A binder for this site on the DUF4440 domain-containing protein from Bacteroidota faces a mixed surface. Aromatic and aliphatic side chains lie among threonines, charged groups and exposed backbone. Covering nonpolar atoms releases water favorably, but burying a polar group without a partner carries a cost, and every side chain must also fit the space available.

Target sequence: MKKVLKLLLVFLILISTEAHTQTKSKEIMEADKIAIEKSQILAVTRQFTKLMIDRDITGLNKIVDLNFTLTHITGYVQSKEEWFSEIDKESMKYYSYEEVKTAVTIDGDKAIFTGQNLLDARIWGTRNNWRLQQTMNLEKRNGNWIILKSVASVF

Starting minibinder, 77 residues: MSFKEQLEELVEAVKDPSFSEKEVYDIYEKLFDSSDYKQQIIVAPAVQHALSKNDDRPTFKKLRKKAKKDIKEAMNA

In silico complex, binder last:
């Protein structure tokens, strides 16, 4: 009786330890997935900024939605085609940026990115170091994050 | 009238050939001077954008210079 009780207690301890380890392993795997997706979103939004500075319209077109729009701090909504035209003719010219803060929120196949930047740009004839927050909506398509729109505000 | 509505009226005045540069300048200055910091850094670029879309208004040199100066001062405030 005493020997059987000790074996039952050891068995109960082992079962509890295994259950606890399984829960931690699932939490680690979920955290790893979220971290990977956040890293992918940060990579594509940084690529967007690099491509617009480089005036690489072909590259931009590969990472944005067919109906992509850019909203300026004025509230003016540009189509993809109008924005690309303004980059091409240099009525909107981007020189460099400094990243101040980023945030990513993920909900399934959808994400919201916010980035606060100091952007050196000449916009419609005036060059300044603009303090701009970009808010981007993204959607995951065939394993890739695609940018649906970008909305600029002042911070 | 809201800031958004006043800004829209200013932009439409820039586009309307019946408005002189002085009339548009006065509308701009009134809105800019009554605006807070975040509004001021919107008003000047909005005018510059409207002027960039209307190549036929070269007489707006004073407004262009004012808007450029105002953006720089607002950004450095």
């Amino acid at each position: 009786m005493k020997k059987v009780l000790k074996l039952l207690l050891v068995f109960l301890i082992l079962i509890s330890t295994e259950a606890h380890t399984q829960t931690k392993s699932k939490e680690i795997m979920e955290a790893d997935k979220i971290a990977i997706e956040k890293s992918q979103i940060l990579a594509v939004t940084r690529q967007f900024t690099k491509l617009m500075i480089d005036r690489d319209i072909t590259g931009l077109n590969k990472i944005v939605d067919l109906n992509f729009t850019l909203t300026h701090i004025t509230g003016y909504v540009q189509s993809k085609e109008e924005w690309f035209s303004e980059i091409d003719k240099e009525s909107m010219k981007y020189y460099s940026y400094e990243e101040v803060k980023t945030a990513v929120t993920i909900d399934g196949d959808k994400a919201i990115f916010t980035g606060q930047n100091l952007l050196d740009a000449r916009i419609w004839g005036t060059r300044n170091n603009w303090r701009l927050q970009q808010t981007m909506n993204l959607e995951k398509r065939n394993g890739n994050w695609i940018i649906l729109k970008s909305v600029a505000s002042v911070f | 009238m809201s800031f958004k509505e006043q800004l829209e009226e200013l932009v439409e005045a820039v586009k309307d050939p019946s408005f002189s540069e002085k009339e548009v300048y006065d509308i701009y200055e009134k809105l800019f001077d009554s605006s807070d910091y975040k509004q001021q850094i919107i008003v000047a670029p909005a005018v510059q954008h409207a002027l960039s879309k209307n190549d036929d208004r070269p007489t707006f040199k004073k407004l262009r210079k004012k808007a450029k100066k105002d953006i720089k001062e607002a950004m450095n405030a």

The binder's helix 3 supplies most of the interface, meeting target residues that include Ile73, Thr74, Trp124 and Trp130, while helix 4 lies against the target's Gly125, Thr126 and Trp130. All structures here are models, and each mutation's effect on binding is computed rather than measured. Each variant is built on and compared with the template, meaning the best design so far.

## Variant 1: Ala46Leu

Ala46Leu, in helix 3, gives a poorer predicted binder. Alanine rests its methyl group against the target's Thr74. With leucine the complex cannot be modelled reliably, so the new contacts are unknown, but a shortage of room is a plausible cause.

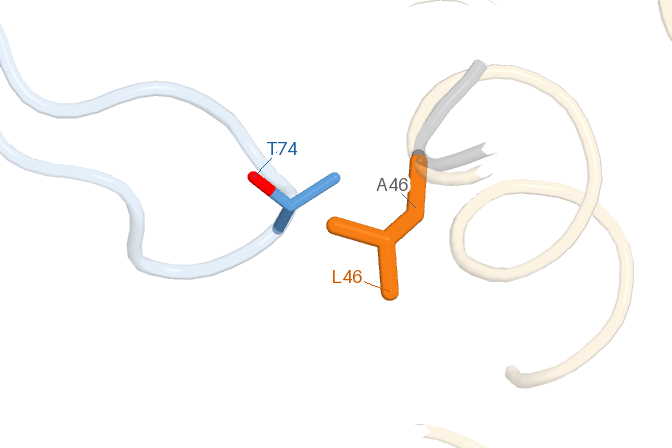
Ala46Leu is shown with the old side chain in gray, the new one in orange and the target's Thr74 in blue. The close-ups each come from a single predicted structure, whose polar contacts are dashed; the discussion ignores those that don't recur across predictions.

## Variant 2: Gln48Leu

Gln48Leu is computed to be favorable and becomes the template. On helix 3, a hydrogen bond to the target's Thr126 gives way to nonpolar contact with the same residue, and the binder's Lys72 gains a hydrogen bond to the backbone of target Arg127. Threonine offers a methyl group as well as a hydroxyl, and covering it may be worth more than a hydrogen bond that competes with water.

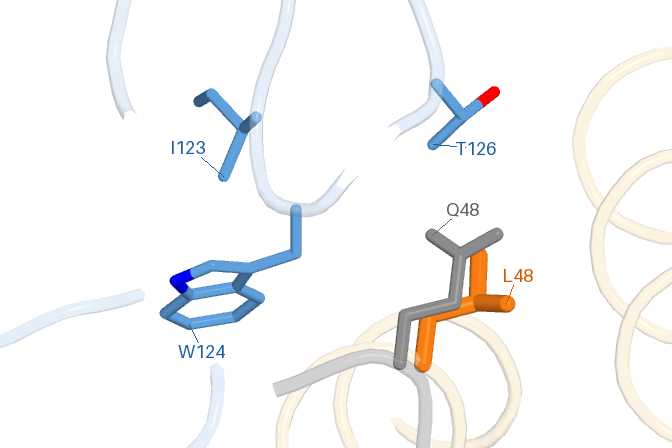
Gln48Leu appears with the target's Ile123, Trp124 and Thr126.

## Variant 3: Tyr37Leu

Tyr37Leu is computed to be about neutral, so the template stays. The helix 3 tyrosine only grazes the target's Arg131, Val154 and Phe155, and leucine just brushes Arg131. The binder's Leu48 also loses contact with target Thr126. The ring seems to contribute little in this template.

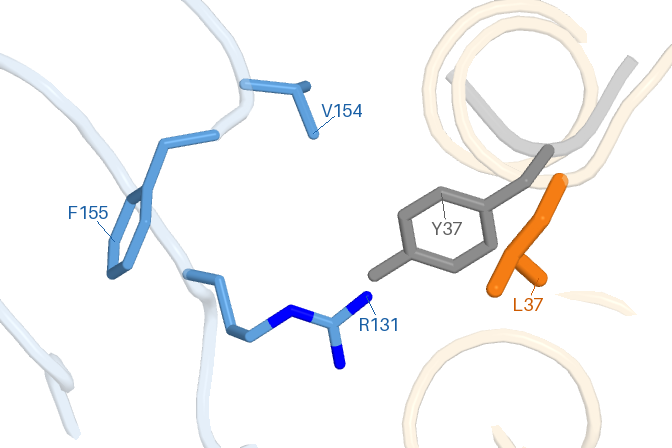
Tyr37Leu is drawn with the target's Arg131, Val154 and Phe155.

## Variant 4: Ile42Tyr

Ile42Tyr makes a much poorer predicted binder. From helix 3, isoleucine nestles against the target loop carrying Ile73 and Thr74, whereas the tyrosine variant has no dependable bound model. A long, flat ring with a polar tip probably fits badly where a compact, branched side chain sat.

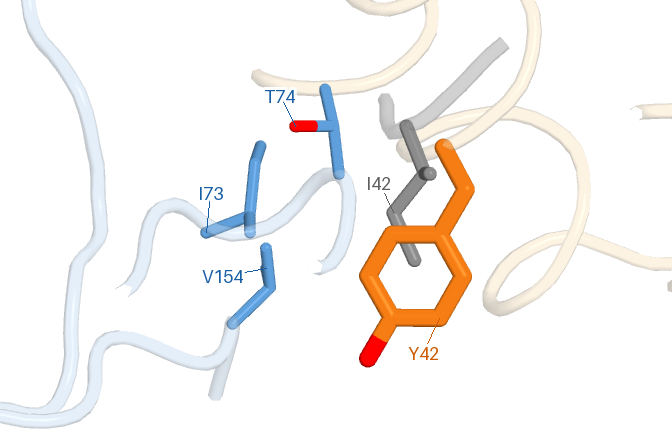
Ile42Tyr is shown beside the target's Ile73, Thr74 and Val154.

## Variant 5: His49Phe

His49Phe is computed to be unfavorable. Both rings reach from helix 3 to the target's Tyr76 and Trp124, so the contacts do not explain the difference. Histidine's smaller size or its polarity may suit these neighbors, each of which has a polar group of its own.

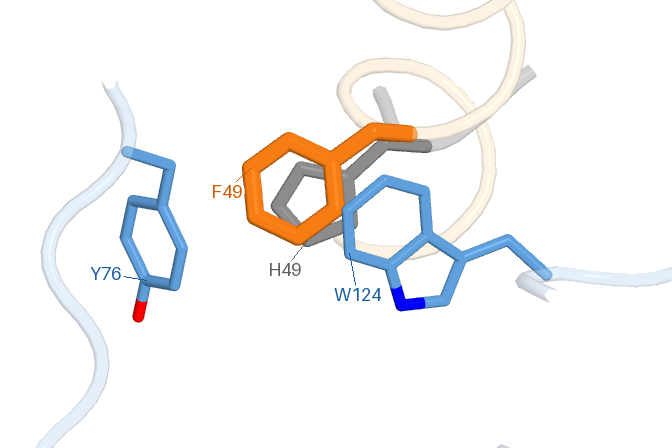
His49Phe appears with the target's Tyr76 and Trp124.

## Variant 6: Lys38Met

With Lys38Met, the design is a poorer predicted binder. This helix 3 lysine lies against the target's Phe155, a reminder that lysine has a hydrocarbon stem. Methionine keeps a similar stem without the charge, so the charge may matter, although the variant's placement is too uncertain to show how.

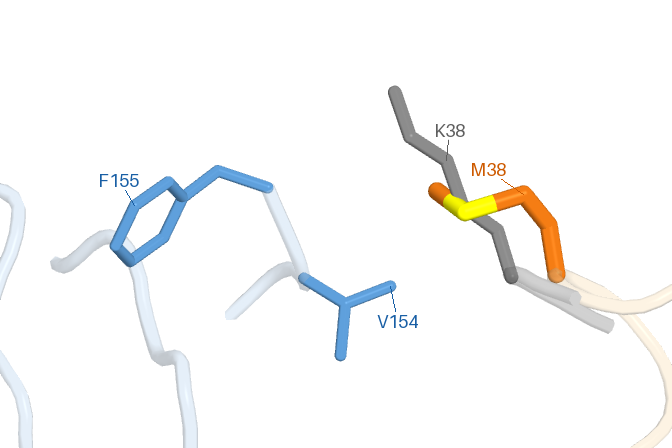
Lys38Met is drawn with the target's Val154 and Phe155.

## Variant 7: Ala46Gln

Ala46Gln is computed to be unfavorable. Alanine touches the target's Thr74, but no trustworthy complex emerges with glutamine. Since a polar and a nonpolar replacement both fare worse, size is the likelier problem at this position.

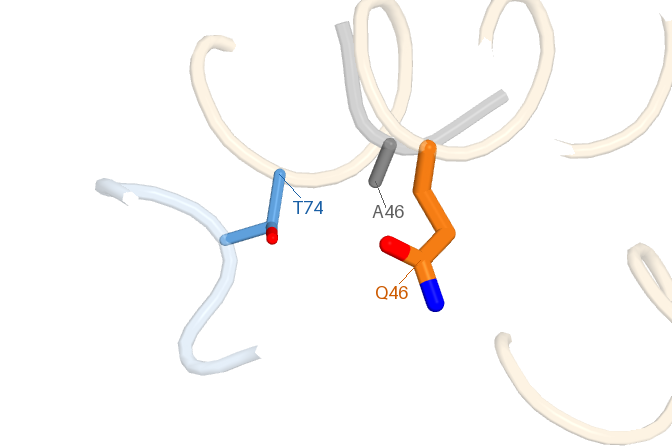
Ala46Gln is shown next to the target's Thr74.

## Variant 8: Lys38Trp + Ile41Val + Lys68Phe

Lys38Trp + Ile41Val + Lys68Phe yields a much poorer predicted binder. In the template, Lys38 and Ile41 on helix 3 meet the target's Phe155 and Val154, respectively, and Lys68 on helix 4 donates a hydrogen bond to the backbone of target Gly125. A phenylalanine side chain cannot make that bond, but with simultaneous mutations and no reliable model, the blame cannot be assigned.

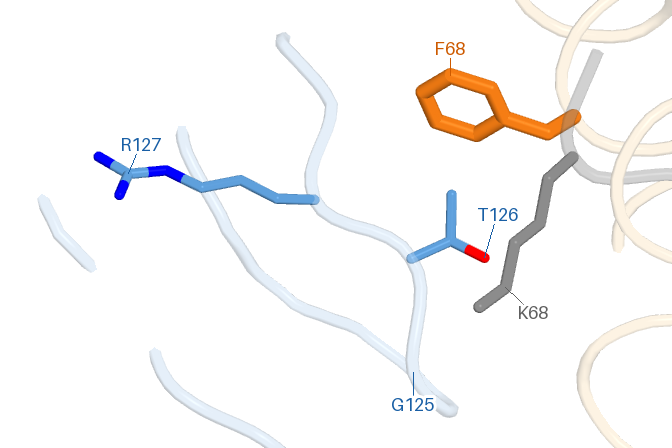
Lys68Phe appears with the target's Gly125, Thr126 and Arg127.

## Variant 9: Leu7Ser + Ile42Leu + Lys72Tyr

Leu7Ser + Ile42Leu + Lys72Tyr is computed to be strongly unfavorable. Beforehand, Leu7 on helix 1 skims the target's Thr74, Ile42 sits against target Ile73 and Thr74, and Lys72 on helix 4 bonds to the backbone of target Arg127. How the variant docks is unclear. Serine might weaken the binder's own fold, or the other mutations might disturb the interface.

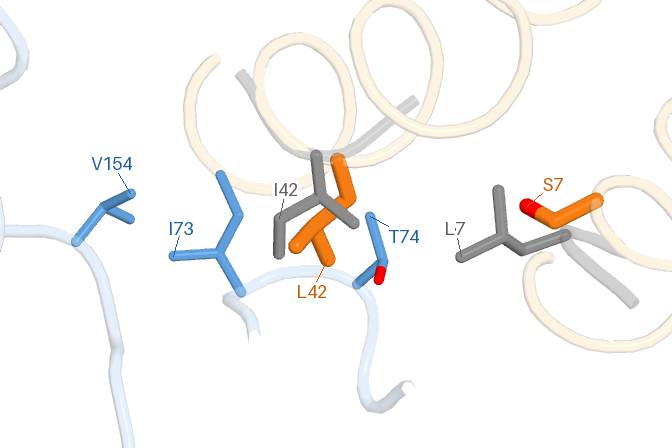
Ile42Leu and Leu7Ser are drawn with the target's Ile73, Thr74 and Val154.

## Variant 10: Pro45Leu

Pro45Leu produces a much better predicted binder and joins Gln48Leu in the template. Proline, in helix 3, contacts the target's Trp124 and Trp130. Leucine keeps both and extends to target Ile73 and Thr74, while contact with target Val154 passes from the binder's Ile41 to Lys38. The gain probably comes from filling a hydrophobic space between the tryptophans and the loop. Leucine also restores the backbone NH that proline lacks, which may steady the helix.

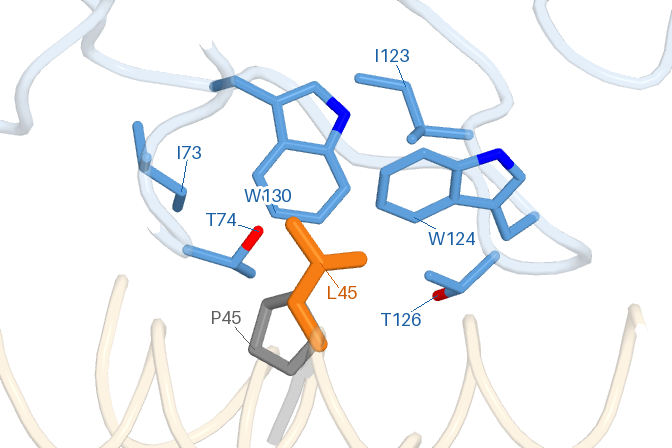
Pro45Leu is shown among the target's Ile73, Thr74, Ile123, Trp124, Thr126 and Trp130.

## Variant 11: Ile42Leu + Ile71Trp + Met75Gln

Ile42Leu + Ile71Trp + Met75Gln is a far poorer predicted binder. The template's Ile42 meets target Ile73 and Thr74. On helix 4, Ile71 and Met75 cover target Trp130, with Met75 also reaching Asn128. No credible bound arrangement is found for the variant. Bulk at 71, polarity at 75 and altered branching at 42 could each contribute.

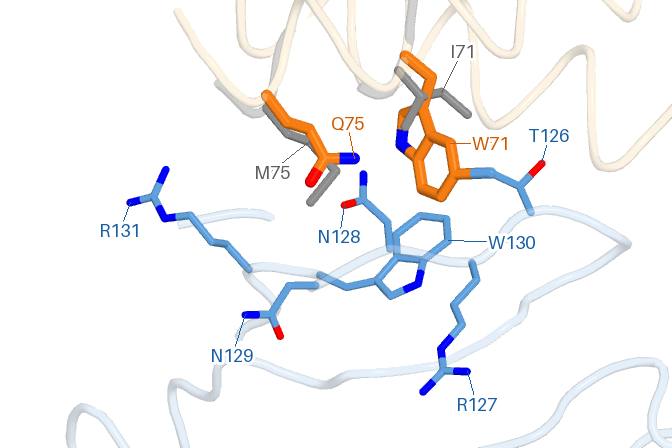
Ile71Trp and Met75Gln appear with the target segment from Thr126 to Arg131.

## Variant 12: Tyr37Gln + Leu45Met + Leu48Ala

Tyr37Gln + Leu45Met + Leu48Ala is computed to be highly unfavorable. Binder position 37 remains marginal. Met45 keeps the target's Ile73, Trp124 and Trp130 but trades Thr74 for Ile123, while Ala48 gives up target Thr126 and scarcely reaches Trp124. The binder's Ile41 and Ile71 pick up target Val154 and Thr126, respectively, without making up the loss. Removing the leucines plausibly loosens the central fit, though no mutation is isolated.

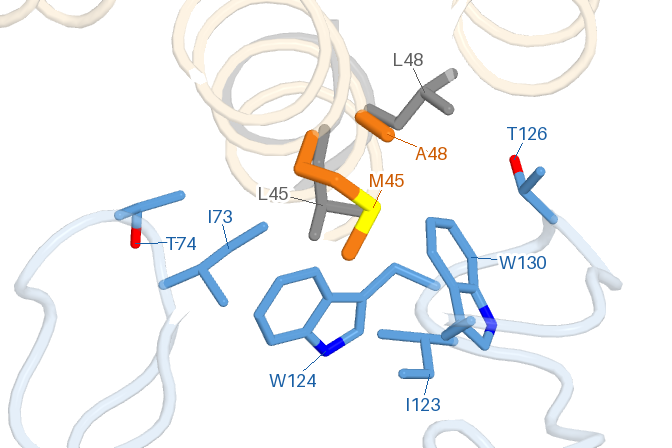
Leu45Met and Leu48Ala are drawn with the target's Ile73, Thr74, Ile123, Trp124, Thr126 and Trp130.

## Variant 13: Phe19Lys + Ser52Met + Met75Leu

Phe19Lys + Ser52Met + Met75Leu is a better predicted binder, and all three mutations enter the template. Position 19, in a binder loop, has no lasting target contact either way. On helix 3, Ser52 hardly reaches target Trp124, whereas methionine lies against both Trp124 and Ser91. Leu75 retains target Asn128 and Trp130 and adds a backbone hydrogen bond to Arg131.

Elsewhere, the binder's Leu45 gains target Ile123, Ile42 loses target Thr74, and Lys53 loses a salt bridge to target Glu86. Broader nonpolar coverage may explain the improvement, but the credit belongs to the set.

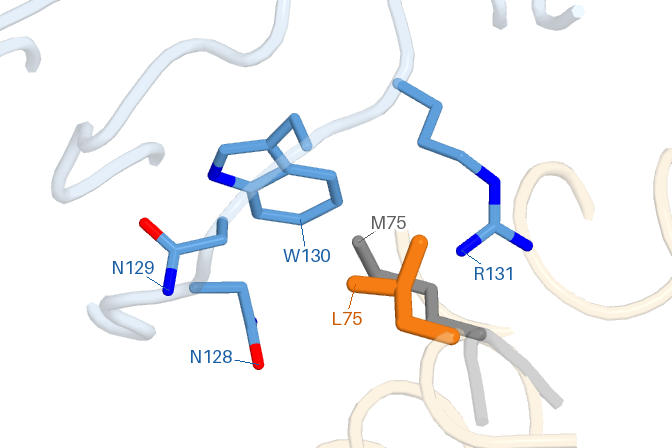
Met75Leu is shown with the target's Asn128, Asn129, Trp130 and Arg131.

## Variant 14: Ile71Gln

Ile71Gln is computed to be unfavorable. Glutamine keeps the contact with target Trp130 and adds hydrogen bonds to Thr126 and Asn128. However, the binder's Leu45 loses target Ile123, Leu48 loses target Thr126, and Lys68 exchanges its bond to target Gly125 for contact with Thr126. The new hydrogen bonds may not repay the cost of stripping water from an amide and disturbing nearby packing.

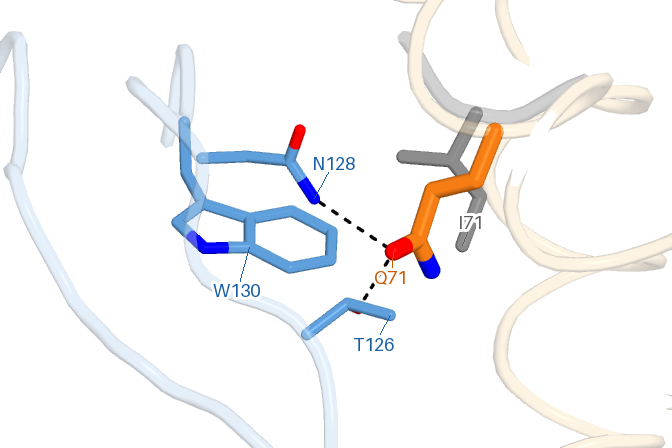
Ile71Gln appears with the target's Thr126, Asn128 and Trp130.

## Variant 15: Ile71Leu

Ile71Leu leaves predicted binding essentially unchanged, and the template keeps isoleucine. Leucine touches target Thr126 as well as Trp130, and the binder's Lys53 gains a hydrogen bond to target Tyr76. In exchange, the binder's Ile41, Leu48 and Lys68 lose their links to target Trp130, Thr126 and Gly125, respectively. The last two losses also occur with glutamine, which suggests that its polarity is the more important drawback.

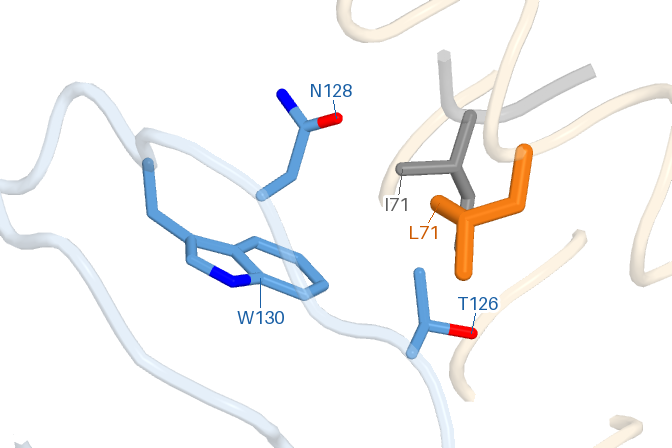
Ile71Leu is drawn with the target's Thr126, Asn128 and Trp130.

## Variant 16: Ile41Leu + Ile42Leu + Lys68Leu

Ile41Leu + Ile42Leu + Lys68Leu makes a much poorer predicted binder. Leu41 keeps target Val154 but swaps Trp130 for Ile73, and Leu42 still meets target Ile73. Leu68 touches target Thr126 instead of bonding to the Gly125 backbone. The binder's Lys38 and Leu45 lose target Phe155 and Ile123, respectively, although Lys53 gains a hydrogen bond to target Tyr76. Isoleucine and leucine branch at different carbons, so changed shape may matter here alongside the loss of lysine.

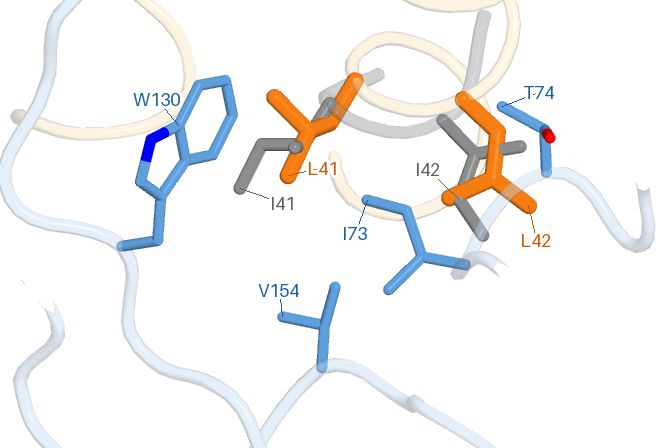
Ile41Leu and Ile42Leu are shown with the target's Ile73, Thr74, Trp130 and Val154.

## What the target asks of a binder

The best design is variant 13, a much better predicted binder than the start, carrying Phe19Lys + Pro45Leu + Gln48Leu + Ser52Met + Met75Leu.

Final sequence: MSFKEQLEELVEAVKDPSKSEKEVYDIYEKLFDSSDYKQQIIVALAVLHALMKNDDRPTFKKLRKKAKKDIKEALNA

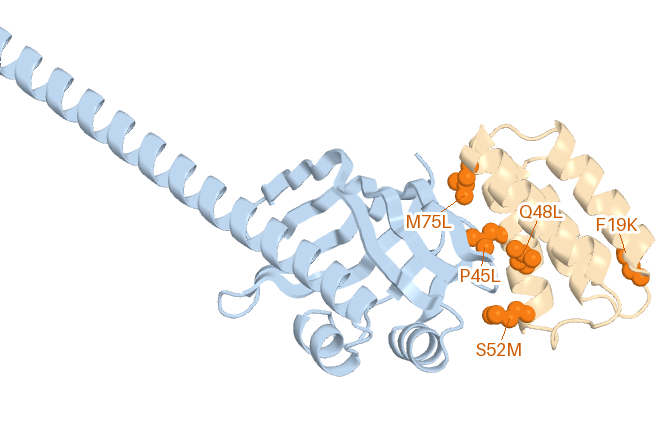
The final complex has the target in pale blue and the binder in pale orange, with side chains that differ from the start as orange spheres.

The predictions favor an aliphatic center on helix 3. Leucine at 45, spanning the target's Ile73, Thr74, Ile123, Trp124 and Trp130, has the strongest individual support, followed by leucine at 48 beside target Thr126. Isoleucines at 41 and 42 flank this center. On helix 4, either isoleucine or leucine at 71 suits target Trp130. The binder's Met52 and Leu75 also cover the tryptophans, though they are supported only together with Lys19.

Around this center, the predictions favor keeping a small alanine at 46, histidine at 49 and lysine at 38. The final model also has polar links from the binder's Tyr37, Lys53 and Lys68 to the target's Arg131, Glu82 and Gly125 backbone, respectively, none of them shown to be essential.

The computed outcomes argue against larger side chains at 46, tyrosine at 42, phenylalanine at 49, methionine at 38 and glutamine at 71. Leucine at 42 is suspect because every combination containing it is strongly unfavorable in the predictions, although it is never tested alone. Added hydrophobicity appears to help only where its shape fits the target.